# Reading a nanobody interface with a carrier domain

The target is a carrier domain-containing protein from Gammaproteobacteria, possibly just one domain of it, and the binder is a nanobody.

Target sequence: MERRRQIKQFVLQNFLFSDKEDAIDDHDSLIRGGIVDSTGIHELILFLEQNYQISVTPEEMTPATFDSIHSVDAFVTRKLLA

Starting binder: QVKLEESGGGLVQAGRSLRLSCAASEHTFIIVRMGWFRQAPGKERESVAVISIDSGSASYADSVKGRFTISRDNAKKTLYLQMNSLKPEDTAVYYCAAKTSDIYGRPSWGQGTQVTVSS

Modelled complex:
């Protein structure tokens, strides 16, 4: 809950220039919606690694993993429980 | 740290065109995304168009698609918004914004330029 909100705030501020939580739904596609391009994915990964002290491997860098706030939060949850 | 300065606003008749400019200066970090936003009186600020500097990929609000074009001259470090077929509902203060490569940094915002479209 708190982690998902932090991830959502990062996406809102960095890609949408917004502080409005309803500007994006947690299940909205970040890639197909044109919100995040390849440079943006790397920025997101760097944020996750530094903010949550996790490591993202090349095999984990799939479109499905990073295509929504919901899927990013689920991914971070899995990494933290390992 | 990024200074943004908009220009090109004014009073224009409906159906006509305007071109907004935004001069950007940066010191420590490279700009990675820029955008145009607008705020009409009594309304919340809304996204108009956003461009990724590296890829040139742009997105637009539905209300301006086909009429507005965002572009950047990387050599001049200047962002443009070409506004064609202007309507009275386009009347607003238009803001330029930029996000740098500092992943923890907040976007920088310009002071705004008034666009007024008369019928």
């Amino acid at each position: 809950m708190e982690r998902r909100r932090q991830i959502k705030q990062f996406v809102l501020q960095n890609f949408l220039f917004s502080d409005k939580e309803d500007a994006i739904d947690d299940h909205d596609s970040l890639i197909r919606g044109g919100i995040v391009d390849s440079t943006g994915i790397h920025e997101l990964i760097l944020f996750l690694e530094q903010n949550y002290q996790i490591s993202v491997t090349p095999e984990e860098m799939t479109p499905a993993t990073f295509d929504s706030i919901h899927s990013v939060d689920a991914f971070v949850t899995r990494k933290l429980l390992a | 740290q990024v200074k943004l300065e908009e220009s090109g606003g004014g009073l224009v008749q409906a159906g006509r065109s305007l071109r907004l400019s935004c001069a950007a200066s940066e010191h420590t970090f490279i700009i990675v995304r820029m955008g145009w936003f607008r705020q009409a009186p009594g309304k919340e600020r809304e996204s108009v168009a956003v461009i990724s500097i590296d890829s040139g990929s742009a997105s637009y609000a539905d209300s301006v698609k086909g009429r507005f074009t965002i572009s950047r001259d990387n050599a001049k470090k200047t962002l443009y918004l070409q506004m064609n077929s202007l309507k009275p509902e386009d009347t607003a203060v238009y803001y330029c914004a930029a996000k740098t490569s500092d992943i923890y940094g907040r976007p920088s915002w310009g002071q705004g330029t008034q666009v007024t479209v008369s019928s």

The site combines target helix residues, including F10, N14, T39, E43, L46 and F47, with loop residues such as F17 and D37. Target F17 is surrounded by binder R33, F37, V50, A97, K99, P107 and W109. Of the nanobody's binding loops, CDR1 pairs with target E43, CDR2 hydrogen-bonds to target D37, and CDR3 covers a hydrophobic patch of target F10, L46 and F47.

Numbering runs sequentially along each chain, not by an antibody scheme. Every replacement is in the binder, and each variant is built from and compared with the incumbent, the best design so far. All structures and outcomes are computed, and none has been confirmed by experiment.

## The rim and the helical face

Binder I30 and S57 have no steady partners, and R106 only grazes target Q13. What do I30→S, S57→R and R106→A do together?

Result: The ranking is essentially unchanged, and the starting design stays. S30 remains free, R57 brushes target D37, and A106 grazes target Q13. These side chains appear peripheral, although opposing effects could cancel.

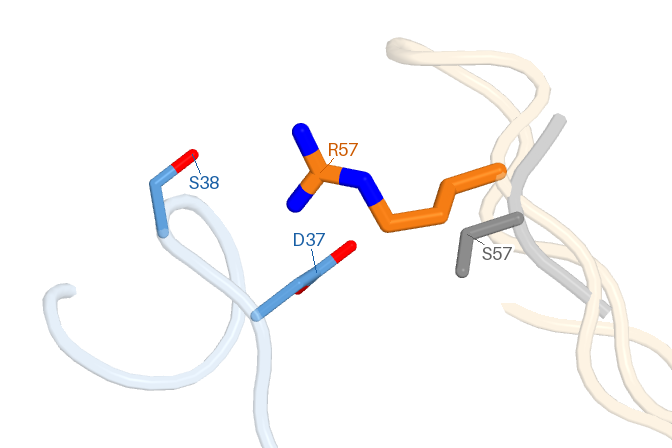
S57→R is shown near target D37 and S38, with the old side chain gray, the new one orange and target residues blue. Throughout, dashed lines are the polar contacts of just the one model drawn; the discussion ignores those that don't recur across predictions.

Binder V32 lightly touches target E43. How does the bulkier V32→F fare?

Result: It ranks worse. F32 rests against target E43, but a large nonpolar ring is probably a poor neighbor for a carboxylate that prefers water or a positive charge.

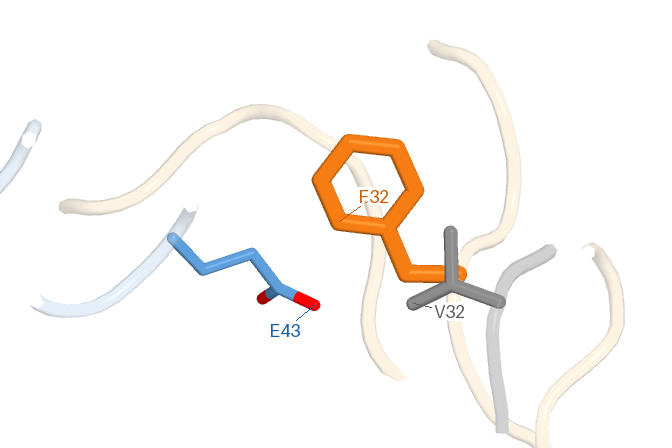
V32→F is shown beside target E43.

Binder I103 lies against target F10, L46 and F47. What happens when I103→V removes a carbon?

Result: The calculation disfavors it. V103 keeps target F10 and F47 but loses L46, suggesting that valine is too short to span the patch.

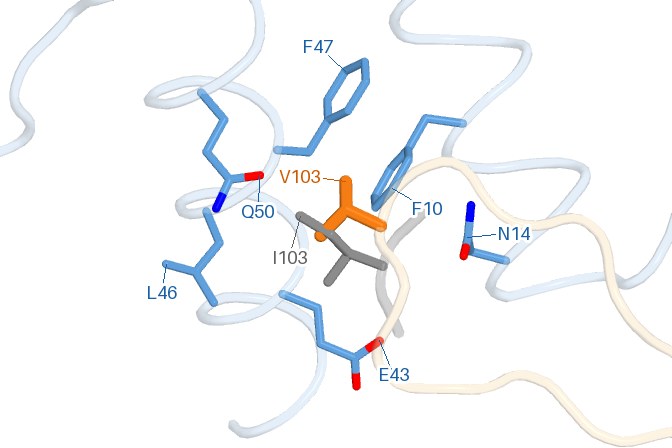
I103→V appears among target F10, L46 and F47.

Binder K99 hydrogen-bonds to target N14 and lies along target F17, while binder Y104 leans on target F47. What follows from K99→D with Y104→H?

Result: The variant ranks far lower, with no reliable bound arrangement. Aspartate reverses lysine's charge and lacks its reach, and histidine offers a smaller ring than tyrosine. Either could be responsible.

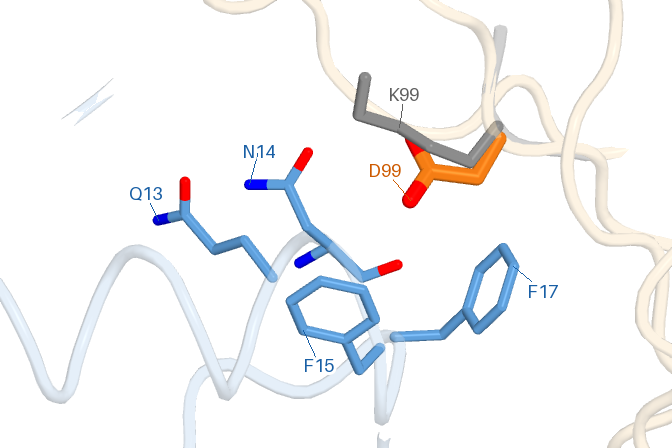
K99→D is laid onto the earlier design's pose, near target N14 and F17.

Binder S52 hydrogen-bonds to target D37, A97 touches target F17, and I103 covers the hydrophobic patch. How do S52→P, A97→V and I103→Y compare with the incumbent?

Result: They are computed to be strongly unfavorable, and the binder cannot be confidently placed. Proline removes a hydroxyl, while valine and tyrosine may crowd their surroundings, but these effects cannot be separated.

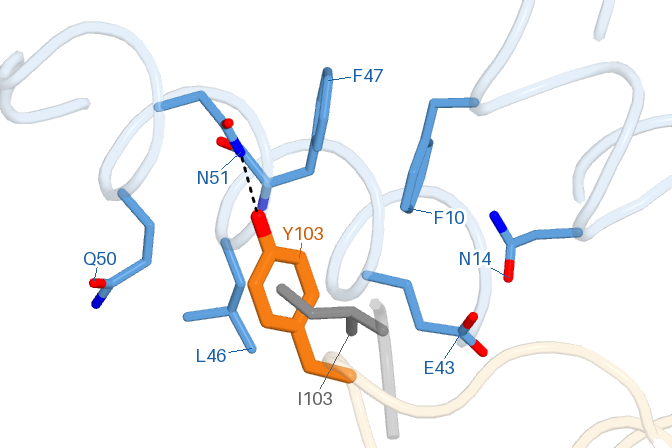
I103→Y is drawn with target F10, L46, F47 and their neighbors.

Binder V50 helps enclose target F17, and R106 skims target Q13. What comes of V50→P with R106→Y?

Result: The pair is predicted to weaken binding. Y106 settles against target Q13, but P50 has no steady contact. Opening the enclosure around target F17 may cost more than the new contact returns.

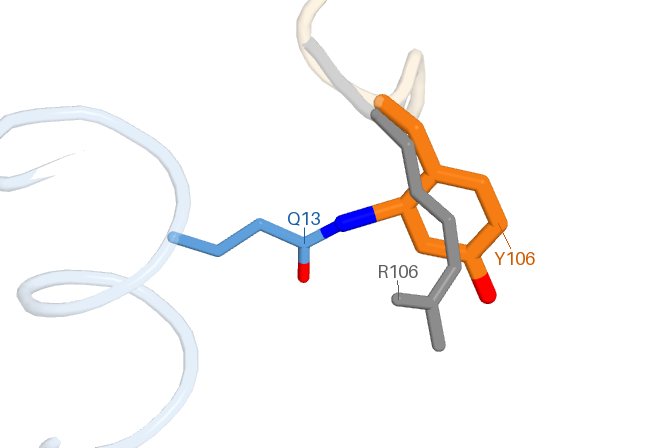
R106→Y is shown next to target Q13.

## The target's loops and their neighboring helices

Binder S59 has no steady partner, while I103 meets target F10, L46 and F47. Where do S59→N and I103→L leave the design?

Result: It ranks better, and both replacements enter the incumbent. N59 hydrogen-bonds to the backbone of target G34, L103 contacts target F10 and L46, and binder Y104 gains a hydrogen bond to target N51. Asparagine's reach, leucine's different branching or both may help.

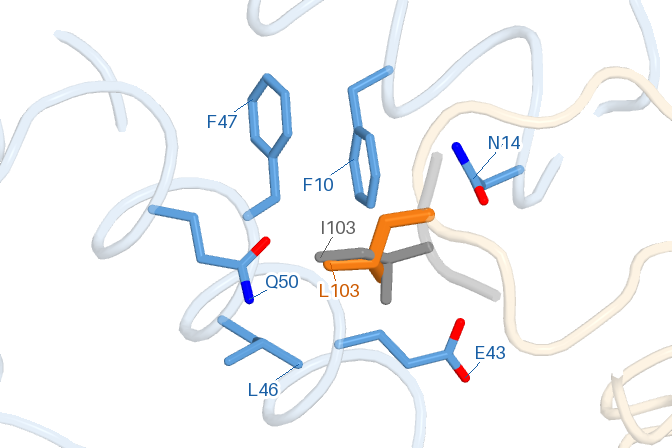
I103→L appears among target F10, L46 and F47.

Binder R33 forms a salt bridge with target E43, hydrogen-bonds to the backbone of target N14, and rests on target F15 and F17. What does R33→M do?

Result: On its own it ranks far worse, leaving no dependable pose. Methionine is long and flexible but cannot supply arginine's charge or hydrogen-bond donors, which likely anchor this region.

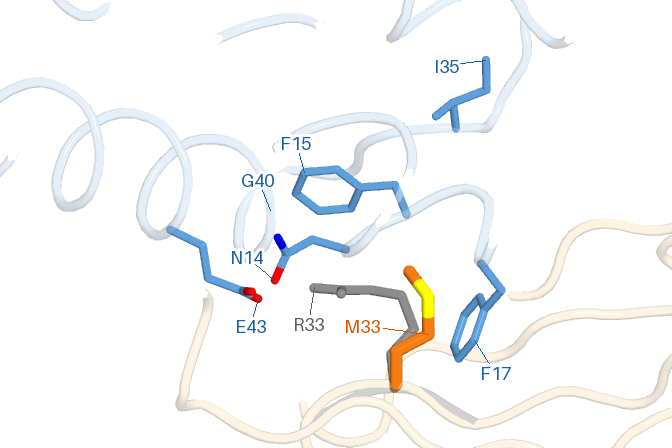
R33→M is laid onto the earlier design's pose, near target N14, F15, F17 and E43.

Binder S52 hydrogen-bonds to target D37. What is the effect of adding a methyl group through S52→T?

Result: The calculation favors it, and T52 is carried forward. The hydrogen bond survives, and the side chain now also fits against target D37 and T39. The gain plausibly comes from extra packing with the hydroxyl retained.

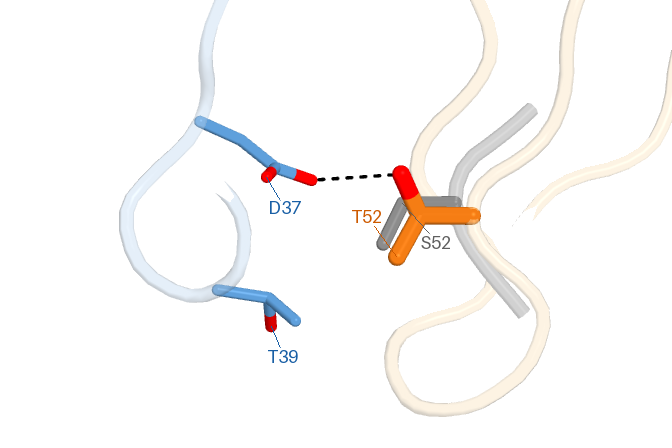
S52→T is shown with target D37 and T39.

Binder S57 now brushes target D37, and P107 sits against target Q13 and F17. How do S57→D and P107→Q fare?

Result: The variant ranks much lower and has no trustworthy placement. D57 may repel target D37, and glutamine gives up the ring that restrains the CDR3 backbone. Neither effect is isolated.

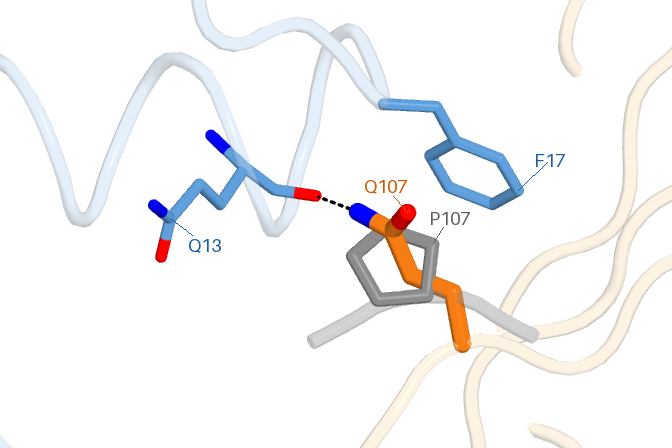
P107→Q is drawn beside target Q13 and F17.

In the incumbent, N59 only skims target G34, L103 contacts target F10 and L46, and R106 forms a salt bridge with target D19. What happens with N59→S, L103→I and R106→K?

Result: The combination is computed to be unfavorable. S59 loses contact, I103 shifts to target F47 and Q50, and K106 merely grazes target Q13. Undoing the earlier pair at 59 and 103 is a plausible cause, though the replacement at 106 clouds the comparison.

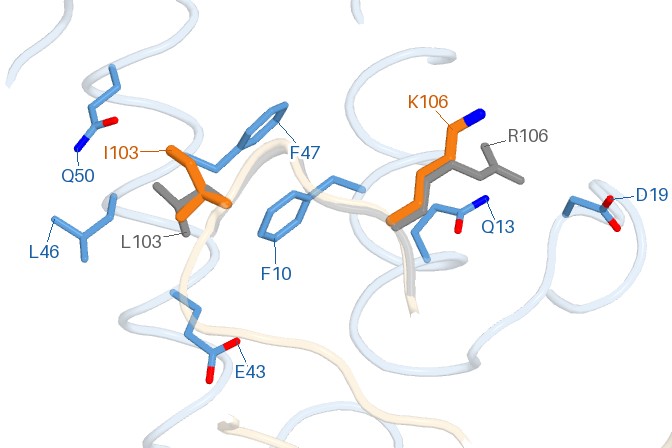
L103→I and R106→K appear with target F10, Q13, D19, L46, F47 and Q50.

Binder D54 and A58 make no steady contact, while R106 pairs with target D19. What do D54→P, A58→T and R106→K bring?

Result: They are predicted to strengthen binding, and all three join the incumbent. P54 rests on target T39, T58 stays free, and K106 trades the salt bridge for a light touch on target Q13. Binder S57 now lies against target D37 and takes over the hydrogen bond from binder T52. Proline may settle CDR2 while removing a negative charge near an acidic surface, but no single replacement can be credited.

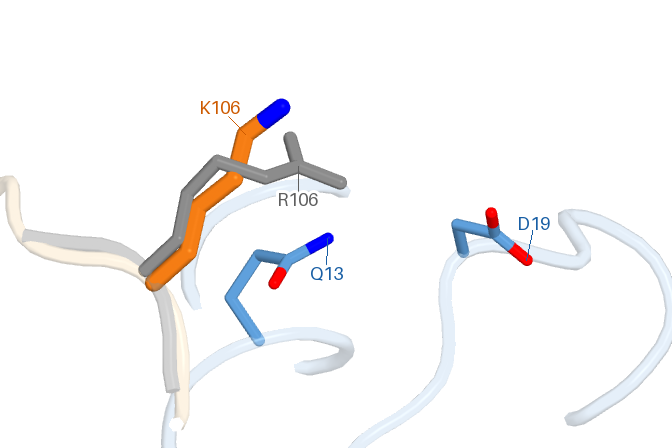
R106→K is shown with target Q13 and D19.

Binder N59 now hydrogen-bonds to the backbone of target G33. How does N59→E compare?

Result: It ranks lower. E59 lies against target G34 without that hydrogen bond, probably because a carboxylate, unlike an amide, cannot donate to a backbone carbonyl.

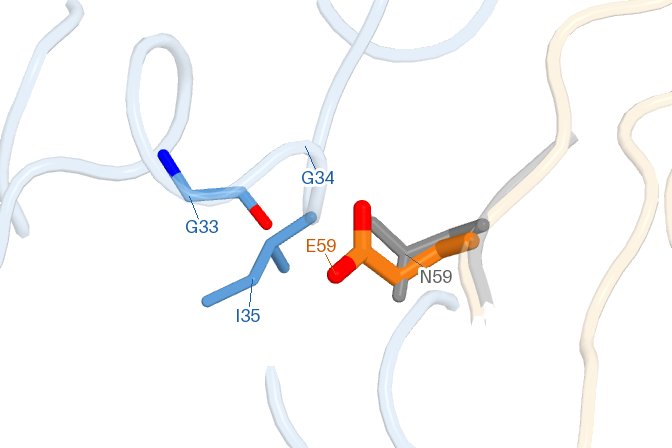
N59→E appears beside target G33, G34 and I35.

Binder P54 contacts target T39, and N59 bonds to target G33. What follows from restoring the starting residues with P54→D and N59→S?

Result: The pair is disfavored by the calculation. D54 and S59 only brush target T39 and G34, respectively, and the hydrogen bond to target D37 passes from binder S57 back to T52. This suggests that CDR2 adjusts as a unit.

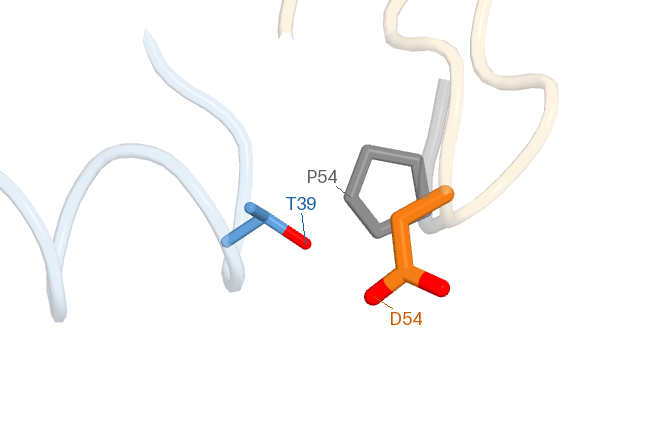
P54→D is drawn next to target T39.

## CDR3 and its surroundings

Binder K106 makes only glancing contact with target Q13. What does K106→N change?

Result: The variant ranks worse. N106 touches target Q13 just as lightly, but neighboring binder P107 loses its contact with that residue. Position 106's own contacts do not explain the drop, so the effect may be indirect.

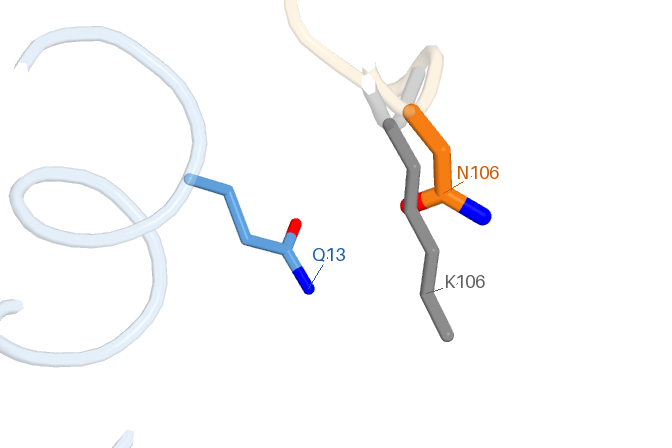
K106→N is shown near target Q13.

Binder V32 skims target T39 and E43, while Y104 leans on target F47 and hydrogen-bonds to target N51. How do V32→F and Y104→F fare together?

Result: They are predicted to weaken binding greatly. F32 again meets target E43, and F104 touches target F47 and N51 without the hydrogen bond. V32→F alone cost less in an earlier incumbent, so the missing hydroxyl may add to the penalty.

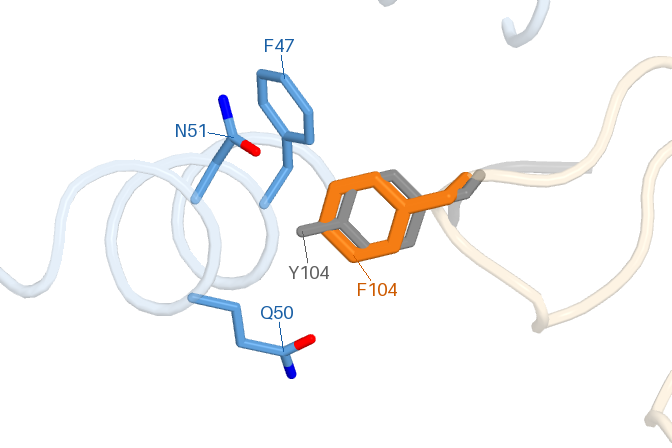
Y104→F appears with target F47, Q50 and N51.

Binder P107 fits against target Q13 and F17. What happens with P107→E alone?

Result: The calculation strongly disfavors it and finds no convincing pose. A flexible, charged side chain probably suits the ring of target F17 poorly, and CDR3 may also need proline's rigidity.

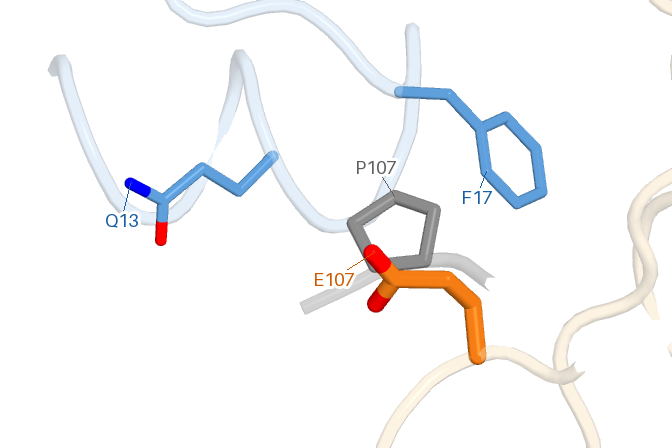
P107→E is drawn beside target Q13 and F17.

Binder S55 hydrogen-bonds to target D37, K99 engages target N14 and F17, and P107 meets target Q13 and F17. What comes of S55→I, K99→H and P107→N?

Result: The variant ranks far lower, and its placement is uncertain. Losing serine's hydroxyl, lysine's reach or proline's ring could each contribute.

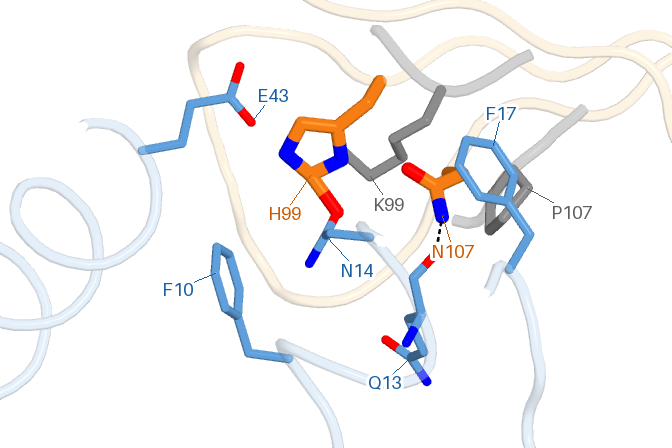
K99→H and P107→N appear near target Q13, N14 and F17.

Binder N59 bonds to target G33, A97 touches target F17, and K106 grazes target Q13. Where do N59→L, A97→Y and K106→Y lead?

Result: They are computed to be highly unfavorable, with no reliable complex. Tyrosine at 97 may overfill the space around target F17, and leucine's side chain cannot hydrogen-bond, but the individual costs are unknown.

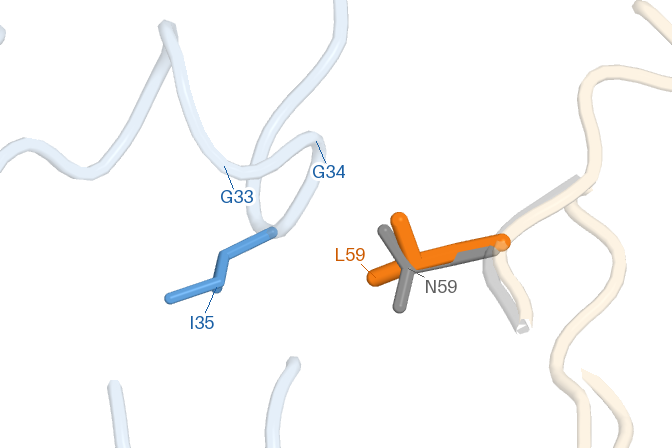
N59→L is laid onto the earlier design's pose, beside target G33, G34 and I35.

## The whole interface

The best design carries S52→T, D54→P, A58→T, S59→N, I103→L and R106→K. It ranks far better than the start, and its interface is confidently predicted.

Final binder: QVKLEESGGGLVQAGRSLRLSCAASEHTFIIVRMGWFRQAPGKERESVAVITIPSGSTNYADSVKGRFTISRDNAKKTLYLQMNSLKPEDTAVYYCAAKTSDLYGKPSWGQGTQVTVSS

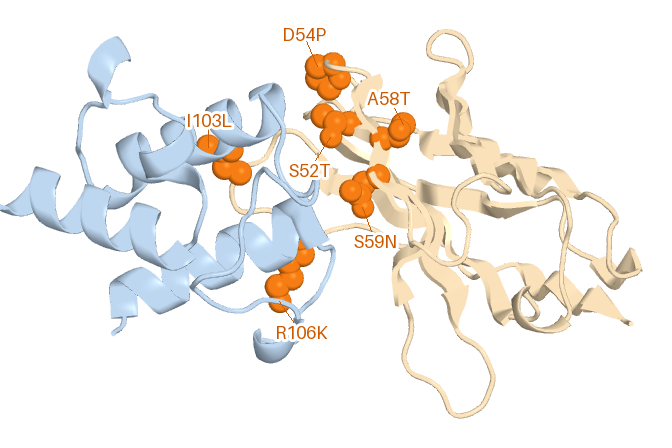
The final complex shows the target in pale blue and the binder in pale orange, with side chains that differ from the start as orange spheres.

The predictions favor a binder that encloses target F17 with aromatic F37 and W109, small A97, rigid P107 and the long chains of R33 and K99. The last two also hydrogen-bond to target N14, and R33 pairs with target E43. Within this group, the evidence is clearest for R33 and P107, each replaced alone.

On the target's hydrophobic patch, the calculation prefers an aliphatic residue larger than valine at binder 103, with leucine favored alongside N59. Beside it, binder Y104 supplies a ring for target F47 and a hydroxyl for target N51. In CDR2, the favored set is uncharged: T52 and P54 against target T39, hydroxyls at 55 and 57 for target D37, and an amide at 59 for the target backbone around G33.

The predictions argue against a bulky ring at binder 32, glutamate at 59 or 107, asparagine at 106, and methionine in place of R33. Larger residues at 97 and aspartate at 57 or 99 also look risky, although they appear only in combinations.